# Designing a minibinder against a HEPN domain-containing protein

The target, a HEPN domain-containing protein from Verrucomicrobiota: MGVELYPTVRAWLTRARNDLANAEFTAGHRSDLFDTVVYHCQQAAEKAMKSYLVSEGLAIPKTHDVGKLVELAAAKHAEFSRLQQIADAITPLATEFRYPADDEAPMPTAQQTHDALAAARRIYEFVLSVLPAETHPV

The starting minibinder, 63 residues long: MPPITFSITIVKEDGKTIVTFTARRGDKVDKRVFVFLDDDDDDDDDEIELTFNAFVEYVEQNQ

The site comprised a helical surface of the target, including E4, L5, P7, T8, W12 and K50, and a loop running from L58 to H64. The binder's third strand paired with that loop through backbone hydrogen bonds from V35 and L37, while its helix lay against the helical surface. All structures and effects on binding described here were computed, not measured.

Each mutant was compared with the parent sequence, the best design up to that point. Below, residues belong to the binder unless assigned to the target.

## 1. F34L

F34L, in the third strand, came out behind in the prediction. The phenylalanine had packed against target L5 and T8, whereas leucine kept no steady contact, and T51 also lost its packing on target W12. Leucine is hydrophobic too, but probably lacked the ring's reach.

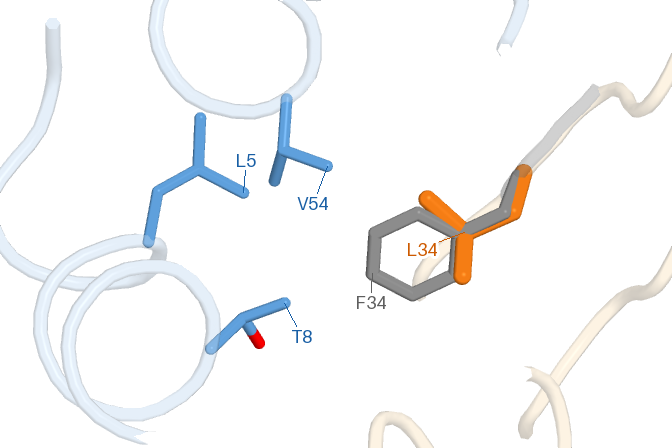
F34L beside target L5, T8 and V54, with the old side chain gray, the new one orange and target residues blue. Throughout, dashed lines are the polar contacts of just the one model drawn; the text counts only contacts that most of the models share.

## 2. Y58K

With Y58K, in the helix, the mutant fell far behind in the prediction. Tyrosine had rested on target E4 and P7, but the mutant could not be placed confidently on the target. A flexible, charged lysine was presumably a poor substitute for a flat ring against proline, even with a glutamate nearby.

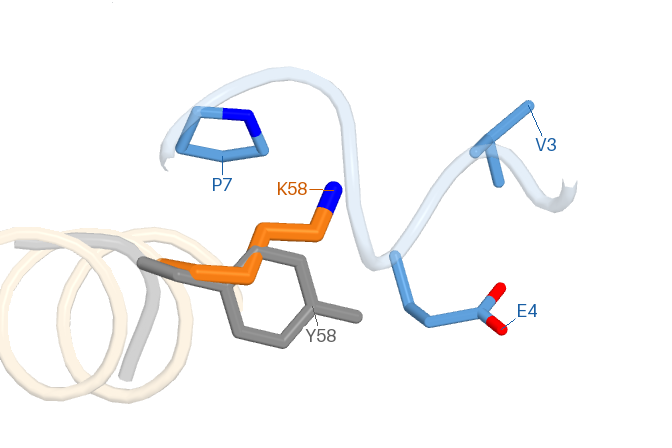
Y58K with target V3, E4 and P7.

## 3. F36H

The third-strand substitution F36H came out far behind. F36 had packed against target I60 and K62, and with histidine no reliable complex was predicted. The smaller, more polar ring may have been ill suited to covering isoleucine and the hydrocarbon portion of lysine.

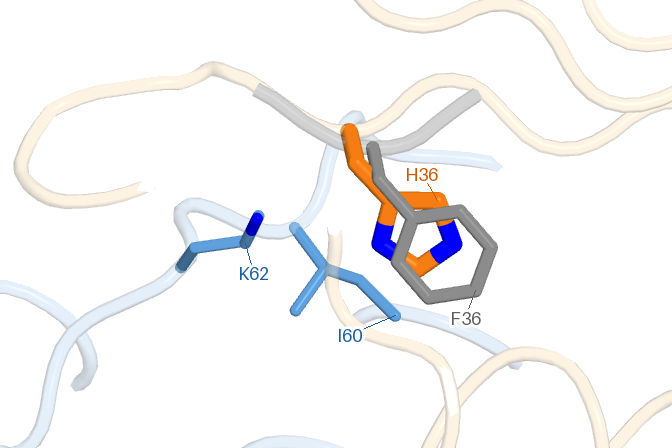
F36H with target I60 and K62.

## 4. F36M, D38I and D43R

Combining F36M in the third strand with D38I and D43R in the following loop put the mutant far behind. Its placement was uncertain. The substitutions removed the ring at 36, eliminated the salt bridge from D38 to target K62, and put a positive charge where D43 had grazed that lysine. Any of these could have contributed.

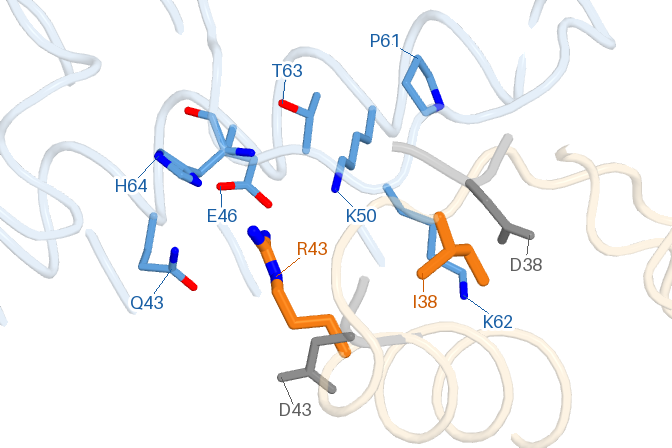
D43R and D38I, laid onto the parent's pose, with target Q43, E46, K50 and P61 to H64.

## 5. Y58F

Y58F, in the helix, came out about level with the parent sequence and was not kept. Phenylalanine packed on target E4 and P7 as tyrosine had, although T51 lost contact with target W12. The hydroxyl appeared dispensable as long as the ring remained.

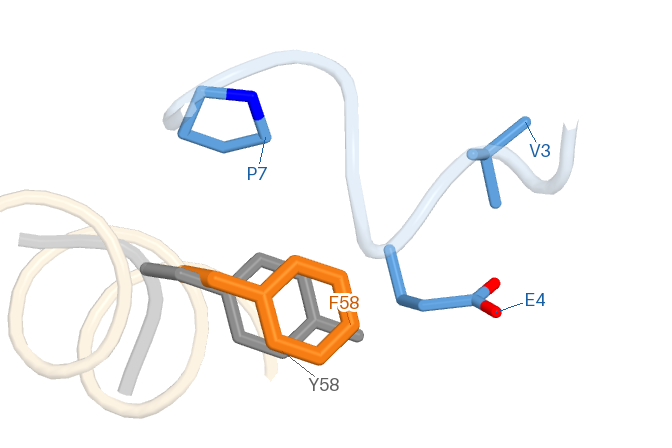
Y58F with target V3, E4 and P7.

## 6. F34H, F36Y and D41N

A mutant carrying F34H and F36Y in the third strand and D41N in the loop finished far behind. No convincing binding arrangement emerged. Both rings, previously against target L5, T8, I60 and K62, had become more polar, and a negative charge at the fringe of target K62, T63 and H64 was gone. These effects could not be separated.

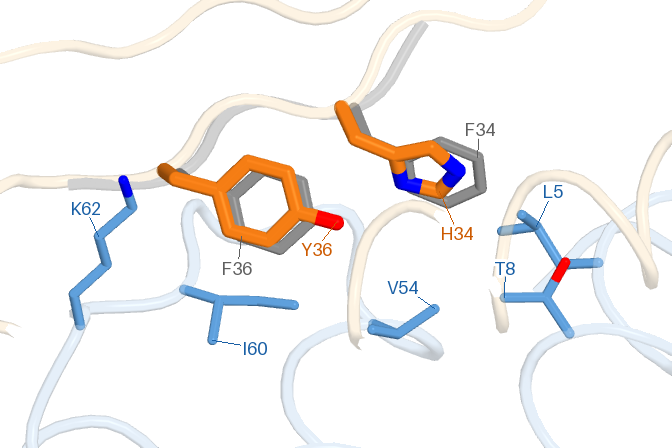
F36Y and F34H with target L5, T8, V54, I60 and K62.

## 7. R32Q

R32Q, in the third strand, came out ahead in the prediction and was carried into the parent sequence. Glutamine preserved arginine's hydrogen bond to the backbone of target E4 but not its packing on that residue, while E57 gained packing on target P7. The hydrogen bond needed no positive charge, and the shorter side chain may have let the binder settle differently.

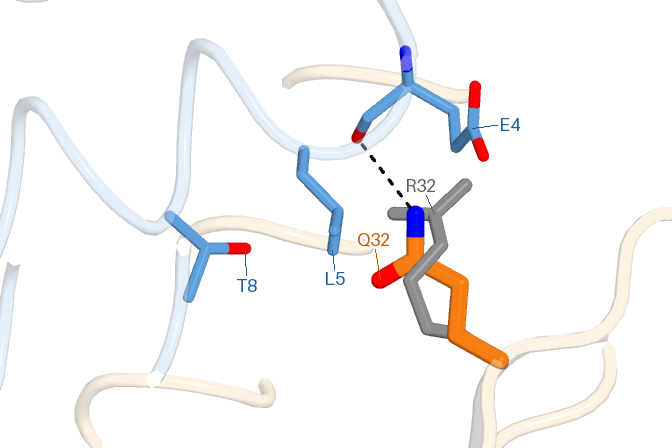
R32Q with target E4, L5 and T8.

## 8. D42V

The loop substitution D42V left the prediction essentially unchanged and was not adopted. Aspartate had made no steady contact, while valine packed against target K62, T63 and H64. Extra packing from this probably mobile loop seemed to be worth little.

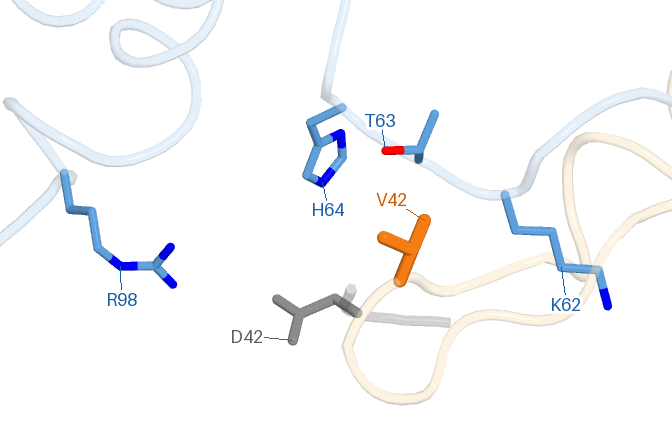
D42V with target K62, T63, H64 and R98.

## 9. Y58T

Y58T placed the mutant behind the parent sequence. Threonine at this helix position still touched target P7 but no longer reached E4. A54 and E57 also lost their packing on target P7, and E57 its salt bridge to target R10. Together with the lysine and phenylalanine mutants, this suggested that a ring at 58 helped seat this end of the helix.

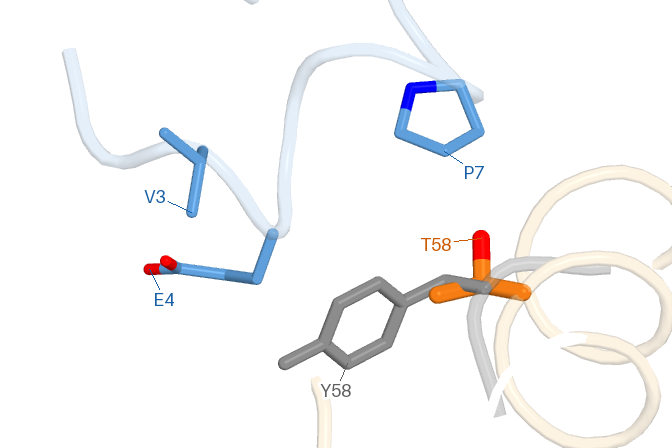
Y58T with target V3, E4 and P7.

## 10. D42T

The prediction for D42T, in the loop, was about even with the parent sequence, which stayed as it was. Unlike aspartate, threonine packed on target K62 and hydrogen-bonded to its backbone. As with valine, new contacts here brought no clear advantage.

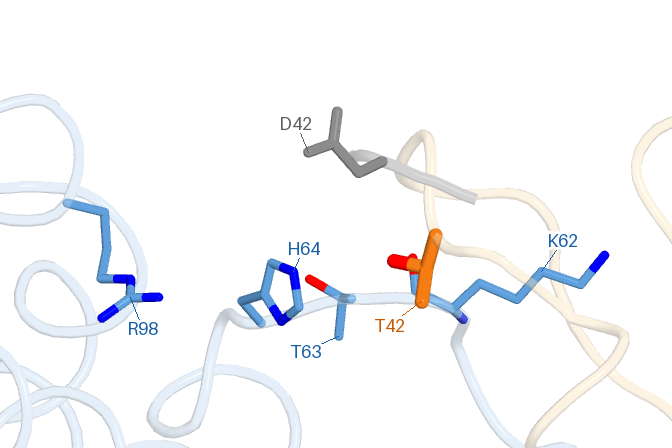
D42T with target K62, T63, H64 and R98.

## 11. E47M

E47M, in the helix, came out behind. Glutamate had packed on target W12 and formed a salt bridge with target K50, despite lying near the like-charged target E46. Methionine kept only the packing. F36 gained contact with target W12, T51 exchanged packing on it for a hydrogen bond, and E57 left target P7. Losing the salt bridge probably outweighed any relief from repulsion.

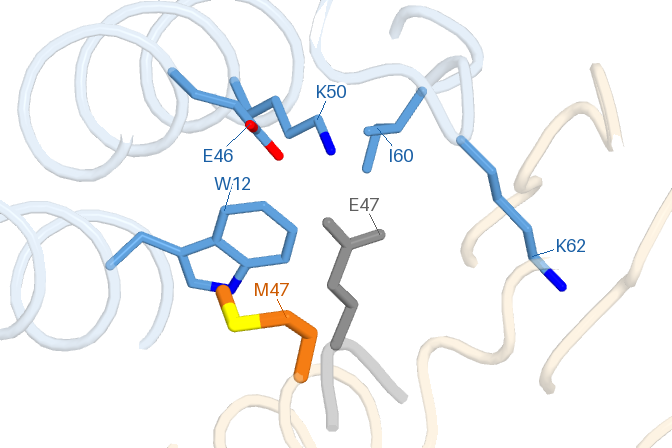
E47M with target W12, E46, K50, I60 and K62.

## 12. F6Y, F36Y and L37I

Together, F6Y in the first strand and F36Y and L37I in the third came out behind in the prediction. Position 6 had no steady target contact before or after, and Y36 retained the packing on target I60 and K62. I37 preserved the backbone hydrogen bonds and packing on target A59 but lost target P61, while T51 lost target W12. These modest changes did not identify a cause.

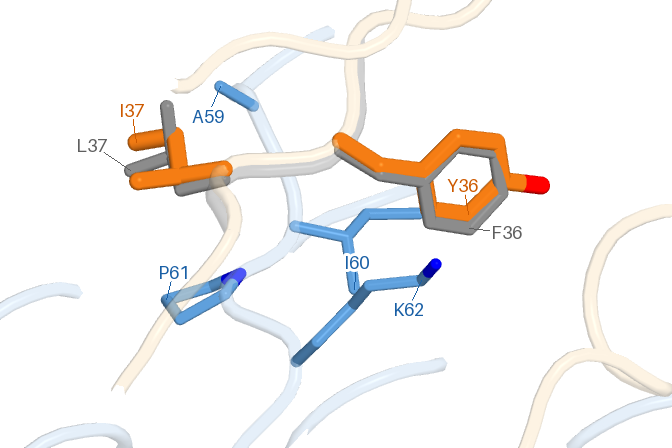
L37I and F36Y with target A59, I60, P61 and K62.

## 13. F34K, L37Y and D38N

F34K and L37Y in the third strand, with D38N just beyond it, left the mutant far behind. The prediction gave no dependable docking position. A charge had replaced the ring against target L5 and T8, a bulkier residue had replaced the leucine against target A59 and P61, and the charge pairing with target K62 was gone. No single substitution could be blamed.

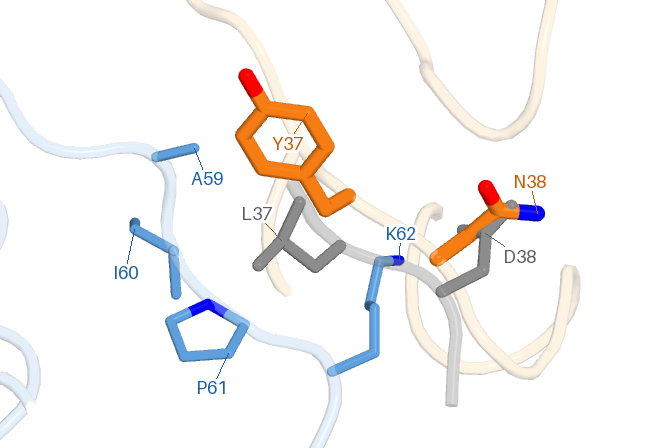
L37Y and D38N with target A59, I60, P61 and K62.

## 14. F36S, D38M and F55L

The combination of F36S in the third strand, D38M in the loop and F55L in the helix came out far behind. The complex could not be modelled with confidence. Serine offered little surface to target I60 and K62, and methionine could not replace the salt bridge from D38. F55 had only brushed target T8, though it might have supported the binder's fold. The individual effects remained unresolved.

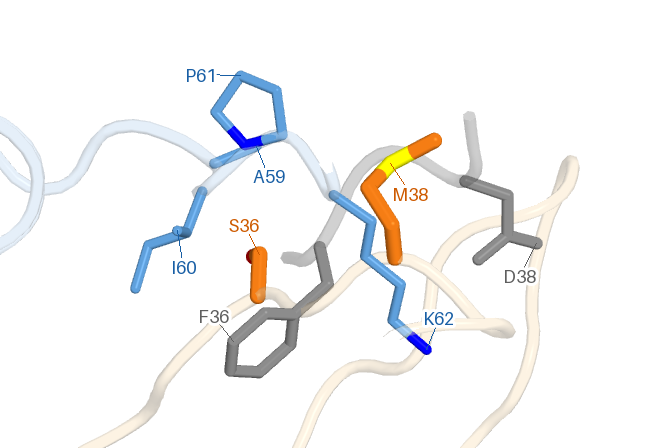
F36S and D38M with target A59, I60, P61 and K62.

## 15. D43E

D43E made no appreciable difference in the prediction and was set aside. Both acidic residues at this loop position only skimmed target K62, so lengthening the side chain while keeping its charge changed little.

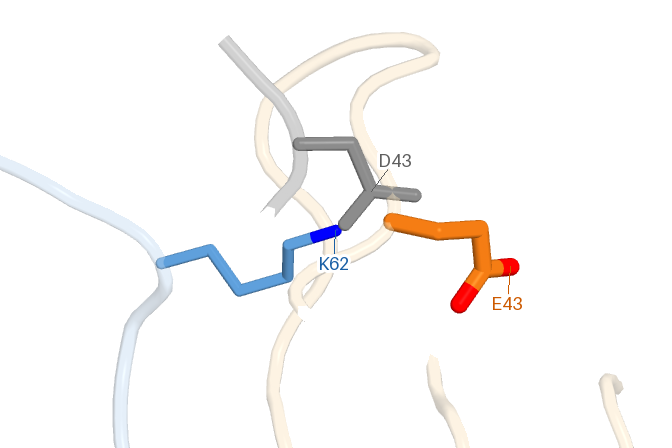
D43E with target K62, the old binder laid onto the new pose.

## 16. F36M

On its own, F36M fell far behind the parent sequence. The third strand's phenylalanine had covered target I60 and K62, and with methionine the binder found no well-defined position. Hydrophobicity alone therefore seemed insufficient, pointing to a need for a broad, rigid ring. This substitution might also have been enough to explain mutant 4.

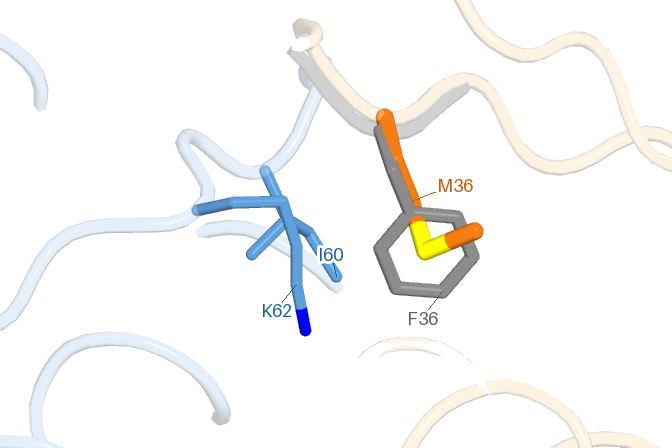
F36M with target I60 and K62.

## 17. T51M

With T51M, in the helix, the mutant came out ahead and became the parent sequence. Methionine kept threonine's packing on target T8 and W12 and extended it to target I60. The longer nonpolar side chain probably filled space between the target's helix and loop.

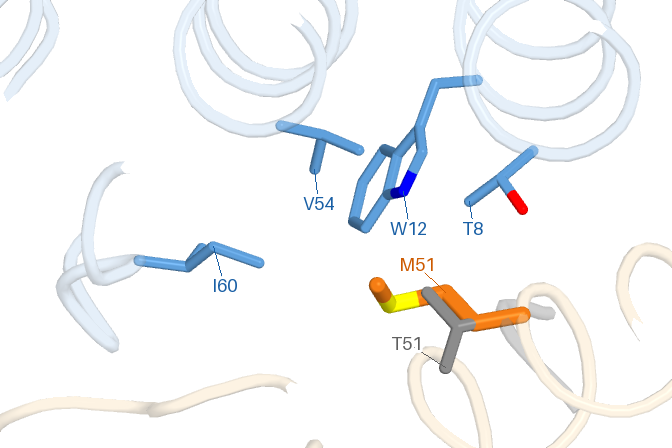
T51M with target T8, W12, V54 and I60.

## 18. I8K, R25Q and L37I

I8K, R25Q and L37I, in the first, second and third strands respectively, together came out ahead, and all were kept. Positions 8 and 25 had no steady target contact before or after. I37 lost packing on target P61 but retained target A59 and the backbone hydrogen bonds to target I60 and K62. The contacts did not explain the gain. Isoleucine generally suits strands, but L37I had also appeared in mutant 12, which fell behind, and could not be credited alone.

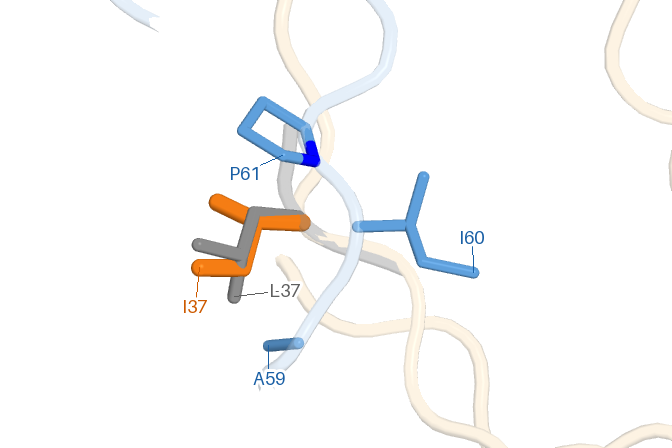
L37I with target A59, I60 and P61.

## 19. F36Y

Alone, F36Y came out roughly level and was not retained. Tyrosine preserved the third strand's packing on target I60 and K62. F34 gained contact with target T8, while D39 lost target K62 and M51 lost target V54 and I60. The position thus tolerated a hydroxyl on its ring, and those extra contacts from M51 did not appear essential in this mutant.

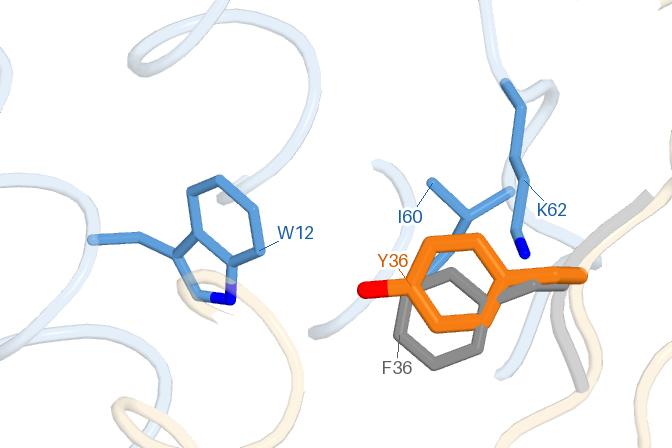
F36Y with target W12, I60 and K62.

## The resulting design

Mutant 18 was the best overall, carrying I8K, R25Q, R32Q, L37I and T51M. It came out far ahead of the starting design, with a confidently predicted interface.

Its sequence: MPPITFSKTIVKEDGKTIVTFTARQGDKVDKQVFVFIDDDDDDDDDEIELMFNAFVEYVEQNQ

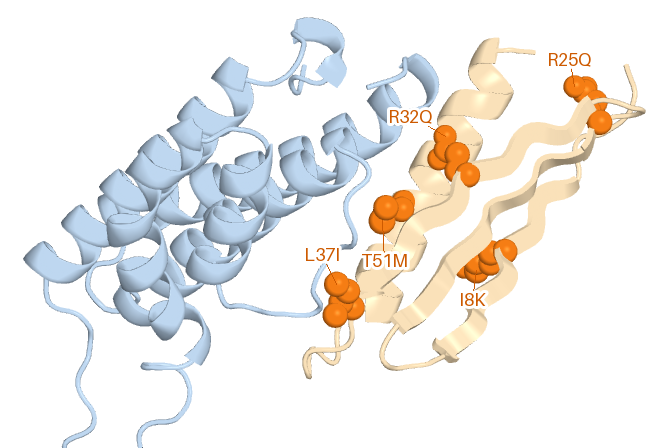
The final complex, with the target pale blue, the binder pale orange and side chains that differ from the start as orange spheres.

## What the target wants from a binder

The predictions favored a strand paired with the target's loop through the backbone of V35 and I37, and a helix presenting L50, M51 and A54 to the target surface around P7, T8, A11 and W12. Three aromatic positions supported this arrangement: phenylalanine at 34 against target L5, phenylalanine or tyrosine at 36 against target I60 and K62, and either of those at 58 against target E4 and P7.

Methionine was preferred to threonine at 51, and glutamine to arginine at 32, beside the backbone of target E4. Glutamate at 47, paired with target K50, fared better than methionine.

The substitutions most clearly disfavored were histidine or methionine at 36 and lysine at 58, followed by leucine at 34 and threonine at 58. Adding contacts at loop position 42 or lengthening the acid at 43 offered no clear predicted benefit.